The starting design is a 64-residue minibinder that lays its first helix across a bacterial DUF6892 domain-containing protein, with its second helix adding a few contacts alongside.

Target: MSDFLQFDNFNFKLAIIQELMYEQNVLEPRFNVYSFCESEKLSVDPEDFDETPIPEVEAYFERLEIPKEYAQNVESLFFDGGNDIYAQLIPLWDGEDNQFDLENVTEKELSQFSNLKTIDGTIFPFSKEVRDLFESKGIEIEE

Starting design: QSLREWIVAMEILNVTSRVIRQGGGAENVTVDDVMAELAKMPPPGMTPEEVRAEVERDLAEARQ

Backbone model:
């Protein structure tokens, strides 16, 4: 049994990190791409990224371990083009593509969040399959 | 440098918008509420006075 939350879909993990790190400020340290590049002495210039994630930042969030006890904090998720985490990955992202869309969620990863009651998907339309899964868990989708 | 300034201004706007959402509307949120959130990760290259001026502008616009 892992001590950490497990994810099948990166864009779902990003929404969880947004909630815990930026909305609630309980998952520390708070990630900032400029500070990260400085502290890691990366030759990456965040100002060169407008369409694809900075690879080192993408890897950071992919590898980020989130203790299981944080699952109980997640009561809502926000899929908003203005979310902090998207700008950490793609600092010049203009919001005009679907790369952060939640195209799939597994029951396994979703079932970790027994307190999740609402999802706000104002910018990113969910597929019927994803909507049905949320509804089956009693999760209200607010648009 | 100007691109950094644009990115920092967008960060301030995004944080202001998030604080407004959490407070239930722009009328329920103060400049100090937003400044407290920004202090957790201060925008690089800006003084607190410059950040406050941006927040005041963004909040005033949101209240329109």
């Amino acid at each position: 049994m892992s001590d950490f939350l497990q994810f099948d879909n990166f864009n779902f993990k990003l929404a969880i990190i947004q909630e815990l790190m930026y909305e609630q400020n309980v998952l520390e340290p708070r990630f900032n791409v400029y500070s990260f590049c400085e502290s890691e002495k990366l030759s990456v210039d965040p100002e060169d990224f407008d369409e694809t994630p900075i690879p080192e930042v993408e890897a950071y969030f992919e590898r980020l371990e989130i203790p299981k006890e944080y699952a109980q904090n997640v009561e809502s998720l926000f899929f908003d083009g203005g979310n902090d985490i998207y700008a950490q990955l793609i600092p010049l992202w203009d919001g005009e593509d679907n790369q952060f869309d939640l195209e799939n969620v597994t029951e396994k990863e979703l079932s970790q969040f027994s307190n999740l009651k609402t999802i706000d998907g104002t910018i990113f339309p969910f597929s019927k399959e994803v909507r049905d899964l949320f509804e089956s868990k009693g999760i209200e989708i607010e648009e | 440098q100007s691109l950094r300034e644009w990115i920092v201004a967008m960060e301030i706007l995004n944080v202001t918008s998030r604080v407004i959402r959490q407070g239930g509307g722009a009328e329920n949120v103060t400049v100090d509420d937003v400044m407290a959130e920004l202090a957790k990760m201060p925008p690089p290259g800006m003084t607190p006075e410059e950040v406050r001026a941006e927040v005041e502008r963004d909040l005033a616009e949101a209240r329109q």

At the beginning of helix 1, the binder's L3, W6 and I7 gather around target L92, while R4 and I7 reach target Y34 and E47. Farther along, N14 rests on target G82, and R18, R21 and Q22 meet a polar patch formed by target Y22, E23 and D84. From helix 2, E37, K40 and M41 face target R30. The structures and outcomes described here all come from computation, not from measurement. Each variant is built on, and compared with, the best design so far, called the working design.

The first variant is R18V/E37M. Binder R18 forms a salt bridge with target D84, hydrogen-bonds to the backbone of Y22 and lies against Y22 and E23, close to the like-charged R30. Binder E37 pairs with that same R30. Predicted affinity falls, and the variant has no reliable placement on the target. Losing two charge pairs is a plausible cause, though their shares cannot be separated.

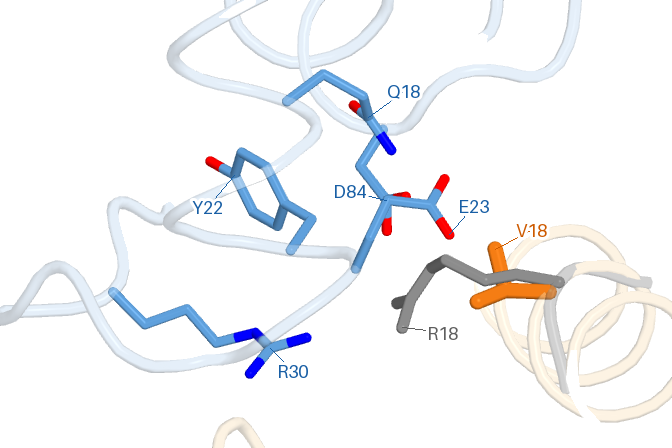
R18V near target Y22, E23, R30 and D84, with the variant laid onto the earlier pose (old side chain gray, new one orange, target residues blue). Only one of the repeated predictions is pictured each time, with dashes for its possible hydrogen bonds; a bond that most other predictions lack is treated as absent in the text.

R18F/Q22E replaces the same arginine, along with binder Q22, which hydrogen-bonds to both the side chain and backbone of target E23. The prediction is essentially unchanged. The binding pose is uncertain, however, so the tie is weak evidence that these mutations are tolerated, and neither is kept.

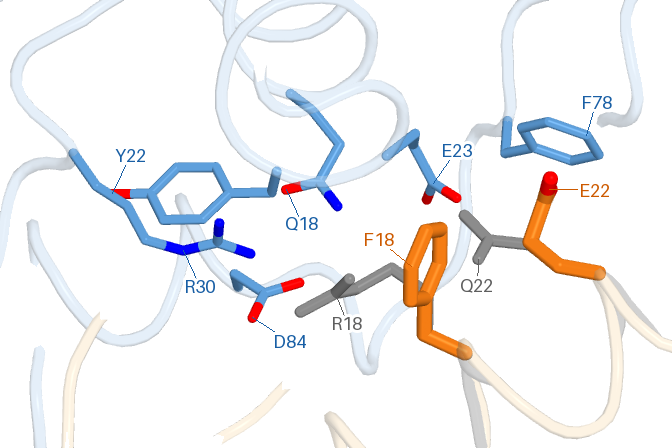
R18F/Q22E laid onto the earlier pose, near target Y22, E23, R30 and D84.

In E11W/R21L, binder E11 only grazes target N32, whereas R21 makes a salt bridge with target E23 and leans on F78. This variant comes out behind in the prediction, without a dependable pose. Leucine cannot replace the charge pair, although the bulky tryptophan could also be responsible.

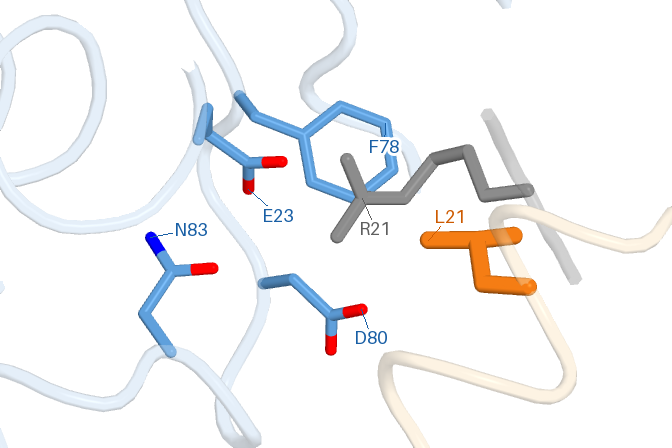
R21L beside target E23, F78, D80 and N83.

M10K alters a helix 1 residue that has no consistent contact with the target. The modelled interface improves, and K10 enters the working design. The lysine lies against target A87 and hydrogen-bonds to the backbone of W93. The binder also shifts, bringing L3 against target C37, P46 and P91 and drawing I7 off L92. Lysine probably helps because its long chain delivers a hydrogen-bond donor to the target's loop, which methionine cannot do.

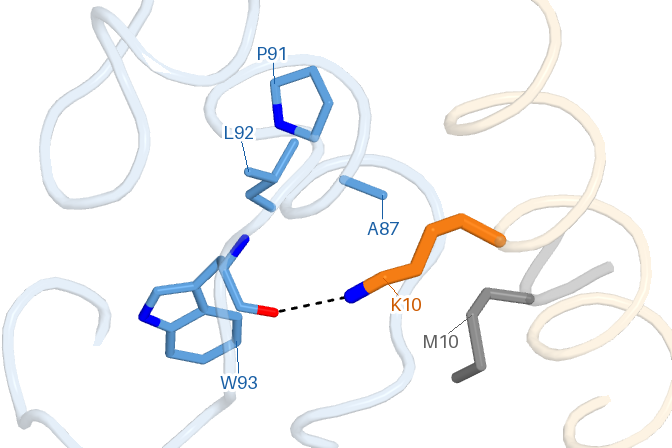
M10K with target A87, P91, L92 and W93.

Next comes R21H/E37Y. Binder R21 now pairs with both E23 and D80 of the target and still touches F78, while E37 merely brushes target Y22 and R30. Predicted affinity falls sharply, and no trustworthy pose emerges. Histidine is shorter than arginine and mostly uncharged. Both replacements of R21 thus suggest a need for a long, positive side chain, though each has a second mutation beside it.

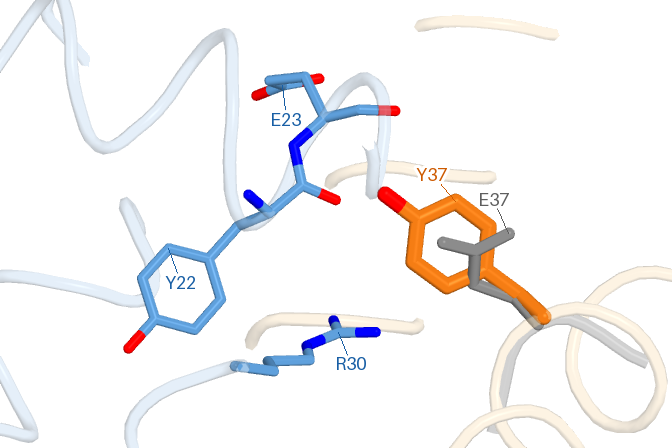
E37Y laid onto the earlier pose, near target Y22, E23 and R30.

P42L changes a proline in the binder loop after helix 2 that makes no regular target contact. The predicted effect is positive, and the mutation is retained. Leucine finds no steady partner either, but elsewhere K10 gains a hydrogen bond to the backbone of target P91, L3 reaches V33 and K40 settles against R30, while P44 leaves Y34. The benefit seems indirect, perhaps because removing a rigid proline lets the loop adjust.

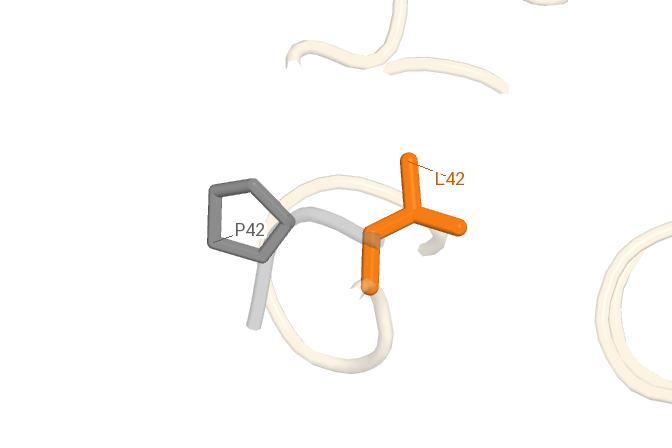
P42L, with no target residue near enough to be drawn.

L3P/M41E involves both helices. Binder L3 sits against target V33, C37, P46 and P91. Binder M41 touches target Y22, R30 and D84 and makes a backbone hydrogen bond to N32. The pair scores above the working design and is adopted. In a shifted pose, P3 rests on target E47 and L92, and E41 forms a salt bridge with R30. Binder R4 gains a salt bridge to target E47, and I7 trades V33 and A87 for E47 and P91. Proline is usually tolerated in a helix's first turn, and glutamate complements arginine, but either mutation could account for the gain.

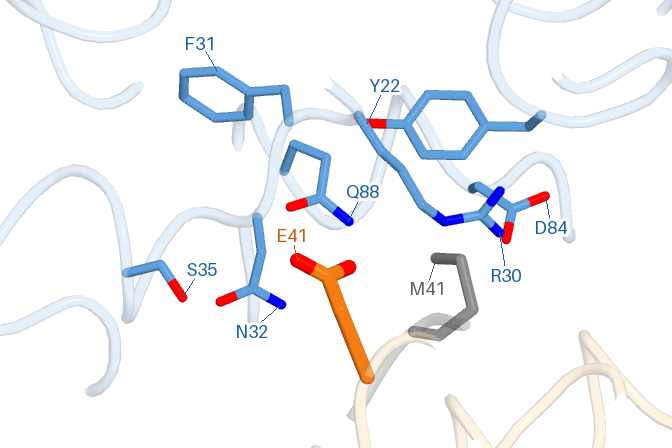
M41E among target Y22, R30, N32 and D84.

E41K reverses the charge of the binder residue that pairs with target R30 and touches N32. The modelled interface deteriorates severely, and the binder's position becomes uncertain. As this is a lone mutation, the inference is more direct: lysine likely turns attraction to R30 into repulsion. E41 stays.

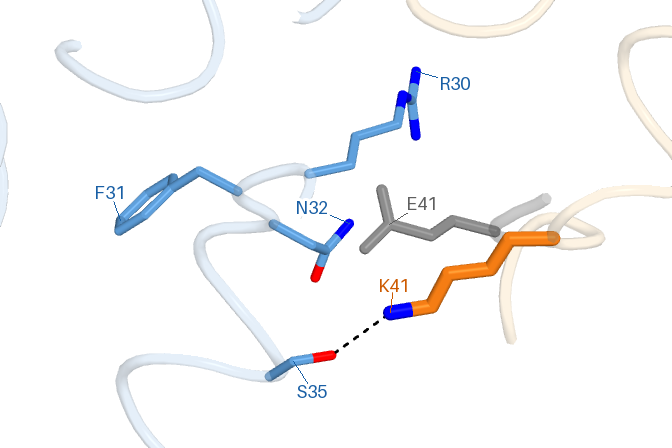
E41K near target R30, F31, N32 and S35.

E11M/G23K changes two helix 1 residues, neither in steady contact with the target. Predicted affinity rises, and both are carried forward. The new side chains also stay clear of the target. Elsewhere, binder E41 and L42 gain backbone hydrogen bonds to target N32, E41 moves near the like-charged D84, and N14 loses a hydrogen bond to the backbone of G82. These contacts do not clearly explain the gain, which might reflect a steadier helix or a less negative binder.

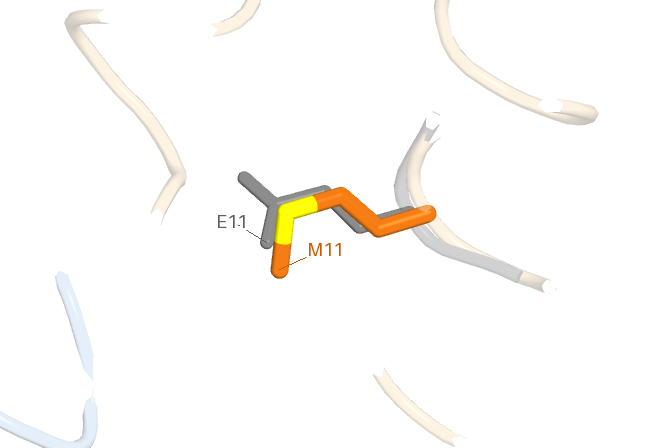
E11M, with no target residue within drawing range.

With N14I/P44K, the residues replaced are binder N14, resting on target G82, and P44, now lying against target Y34 and S35. The predicted effect is negative. I14 touches both G82 and D84, and K44 forms a salt bridge with target E38, but position 44 leaves Y34 and L42 loses its backbone bond to N32. A new salt bridge evidently need not pay off, possibly because the loop is displaced or because isoleucine suits the acidic D84 poorly.

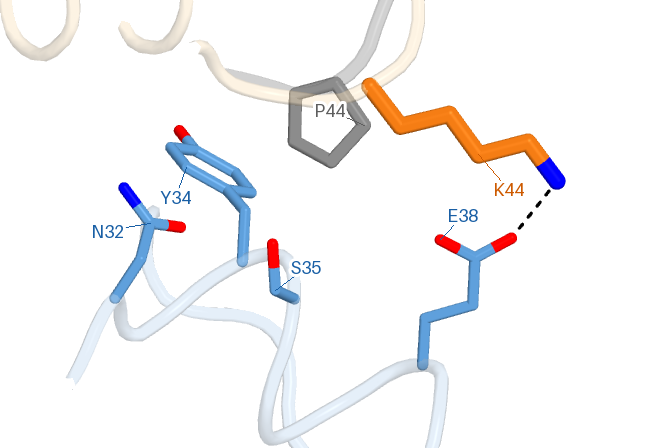
P44K with target N32, Y34, S35 and E38.

D33Q/K40L alters helix 2, where D33 has no lasting target contact and K40 lies against target R30, one positive charge beside another. The variant comes out level in the prediction and is not kept. L40 maintains the contact with R30, binder E41 comes against target D84, and Q33 makes no contact. Removing the like charge looks sensible, but brings no net gain in this combination.

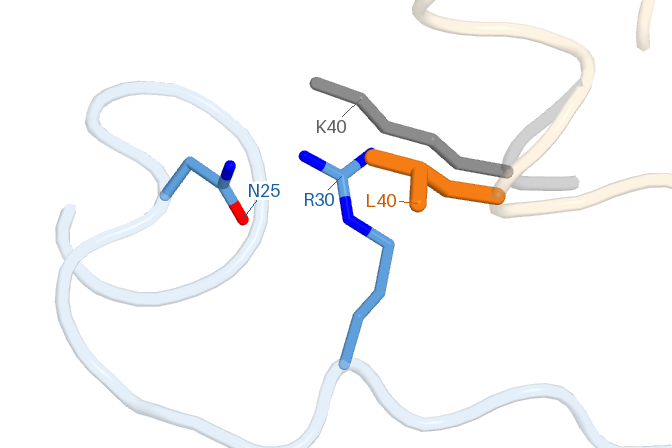
K40L beside target N25 and R30.

N14E/R18L replaces the binder's asparagine on target G82 and the arginine that engages target Y22, E23 and D84. It scores far below the working design, with no credible pose. Removing a positive charge and adding a negative one probably sits badly with this acidic patch. All three variants lacking R18 have an uncertain pose, although one of them ties in the prediction and none changes R18 alone.

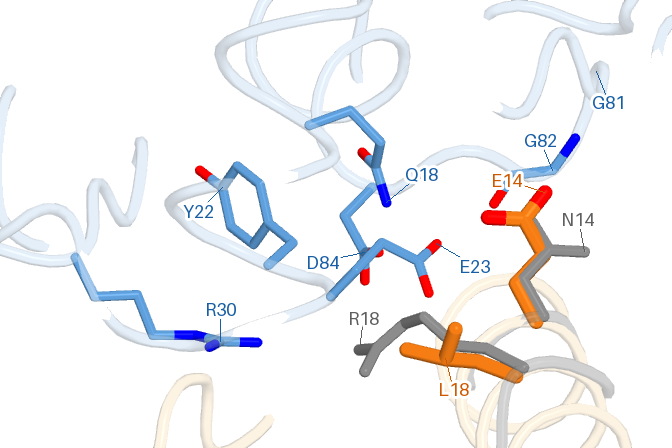
N14E/R18L laid onto the earlier pose, near target Y22, E23, G82 and D84.

P3E/I7T concerns the start of helix 1, where P3 touches target L92 and I7 fits against E47, P91 and L92. Predicted affinity falls. Both new residues still reach L92, and T7 hydrogen-bonds to target Y34 and E47 but no longer touches P91. Those bonds apparently do not make up for reduced nonpolar packing, and E3 may add an unwelcome charge near the acidic E47.

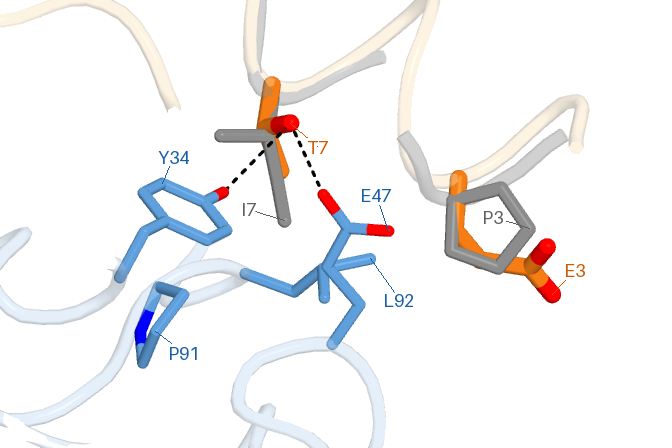
P3E/I7T with target Y34, E47, P91 and L92.

K40L/T47D again replaces the lysine beside target R30, this time with binder T47, a loop residue without steady target contact. The variant comes out ahead in the prediction and becomes the working design. L40 lies against R30 and makes a backbone hydrogen bond to target N32, E41 meets target D84, and D47 stays off the interface. Relief of charge repulsion may contribute, but since D33Q/K40L only ties, the partner mutation seems to matter too.

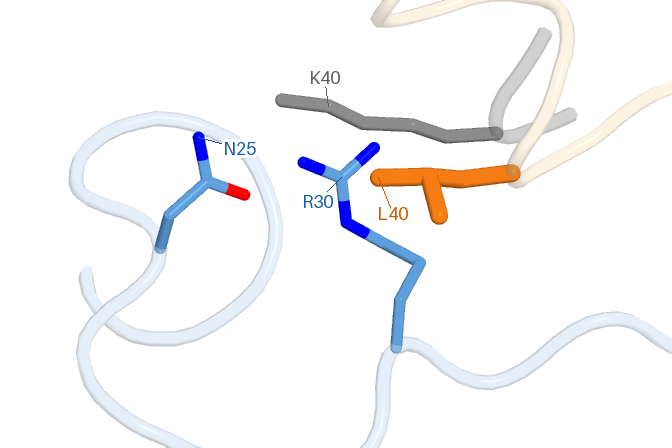
K40L next to target N25 and R30.

L40N then swaps that leucine, with its contacts to target R30 and N32, for a smaller polar residue. The modelled interface deteriorates. N40 keeps the backbone bond to N32 but loses the packing on R30, and binder P44 slips off target Y34. Both side chains are neutral, so leucine probably offers something beyond the absence of charge: a nonpolar surface for the arginine to lie against.

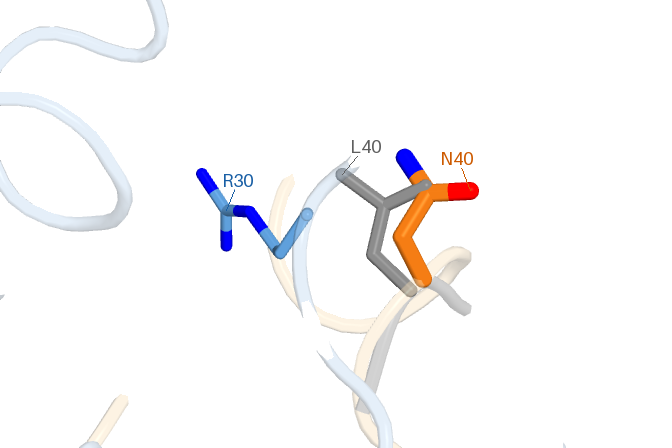
L40N beside target R30.

P43N/P44G replaces two binder loop prolines that both rest on target Y34. The predicted effect is strongly negative. N43 only skims target S35, and G44 has no stable contact. Binder R4 and I7 pick up Y34, but L40 loses its backbone bond to N32 and E41 leaves D84. The prolines likely provide both rings to pack against tyrosine and stiffness to position the neighboring residues.

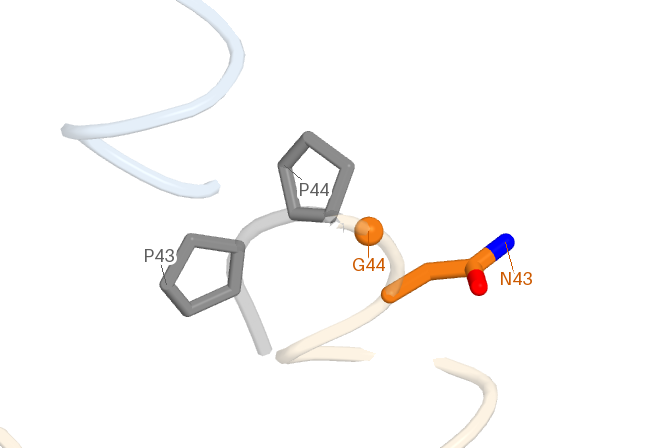
P43N/P44G with the earlier binder laid onto the new pose, and no target residue close enough to draw.

N14Q/P44D lengthens the binder side chain on target G82 and puts an acid in place of a proline on target Y34. Predicted affinity falls steeply. Q14 still touches G82, but D44 finds no partner, E41 leaves target D84 and L42 loses its bond to N32. Every variant that replaces P44 falls behind and loses a backbone bond to N32, which points to the proline, though it is never changed alone.

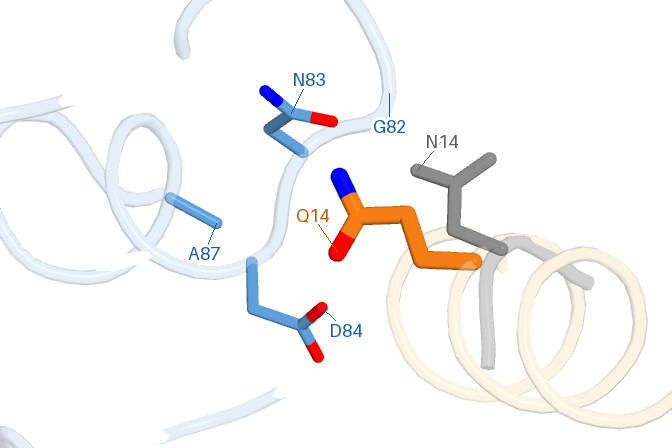
N14Q near target G82, N83, D84 and A87.

The best design overall carries L3P/M10K/E11M/G23K/K40L/M41E/P42L/T47D. It scores far above the starting design in the prediction, and its interface is modelled with confidence.

Final design: QSPREWIVAKMILNVTSRVIRQKGGAENVTVDDVMAELALELPPGMDPEEVRAEVERDLAEARQ

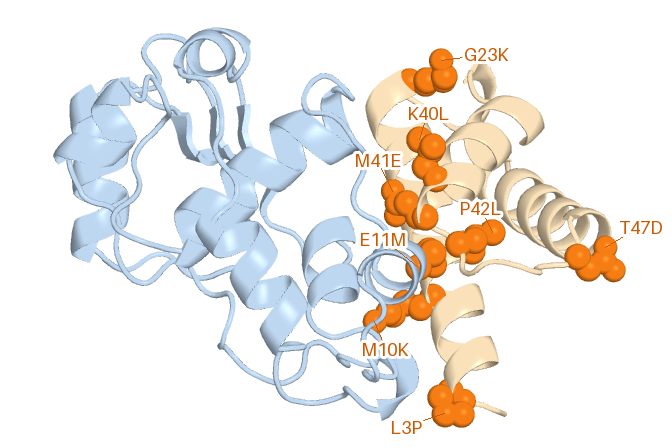
The final complex, with the target pale blue, the binder pale orange and the side chains that differ from the start as orange spheres.

For this target, the predictions favor a first helix with nonpolar residues at binder positions 3, 6 and 7 around target L92, and with R4 paired to target E47. Position 10 does well with a lysine that reaches the backbone of target P91 and W93. Long, positive side chains at 18 and 21 suit target D84 and E23, though the evidence comes from paired mutations, and N14 and Q22 are best left in place on present evidence.

Around target R30, the predictions favor leucine at binder position 40 and glutamate at 41, supported by E37. The following loop fares best with leucine at 42 and prolines at 43 and 44, an arrangement that keeps backbone bonds to target N32 and packing on Y34. They disfavor a positive charge at 41, a small polar residue at 40, polar replacements at 3 and 7 together, and loss of the prolines on Y34, even in exchange for a new salt bridge.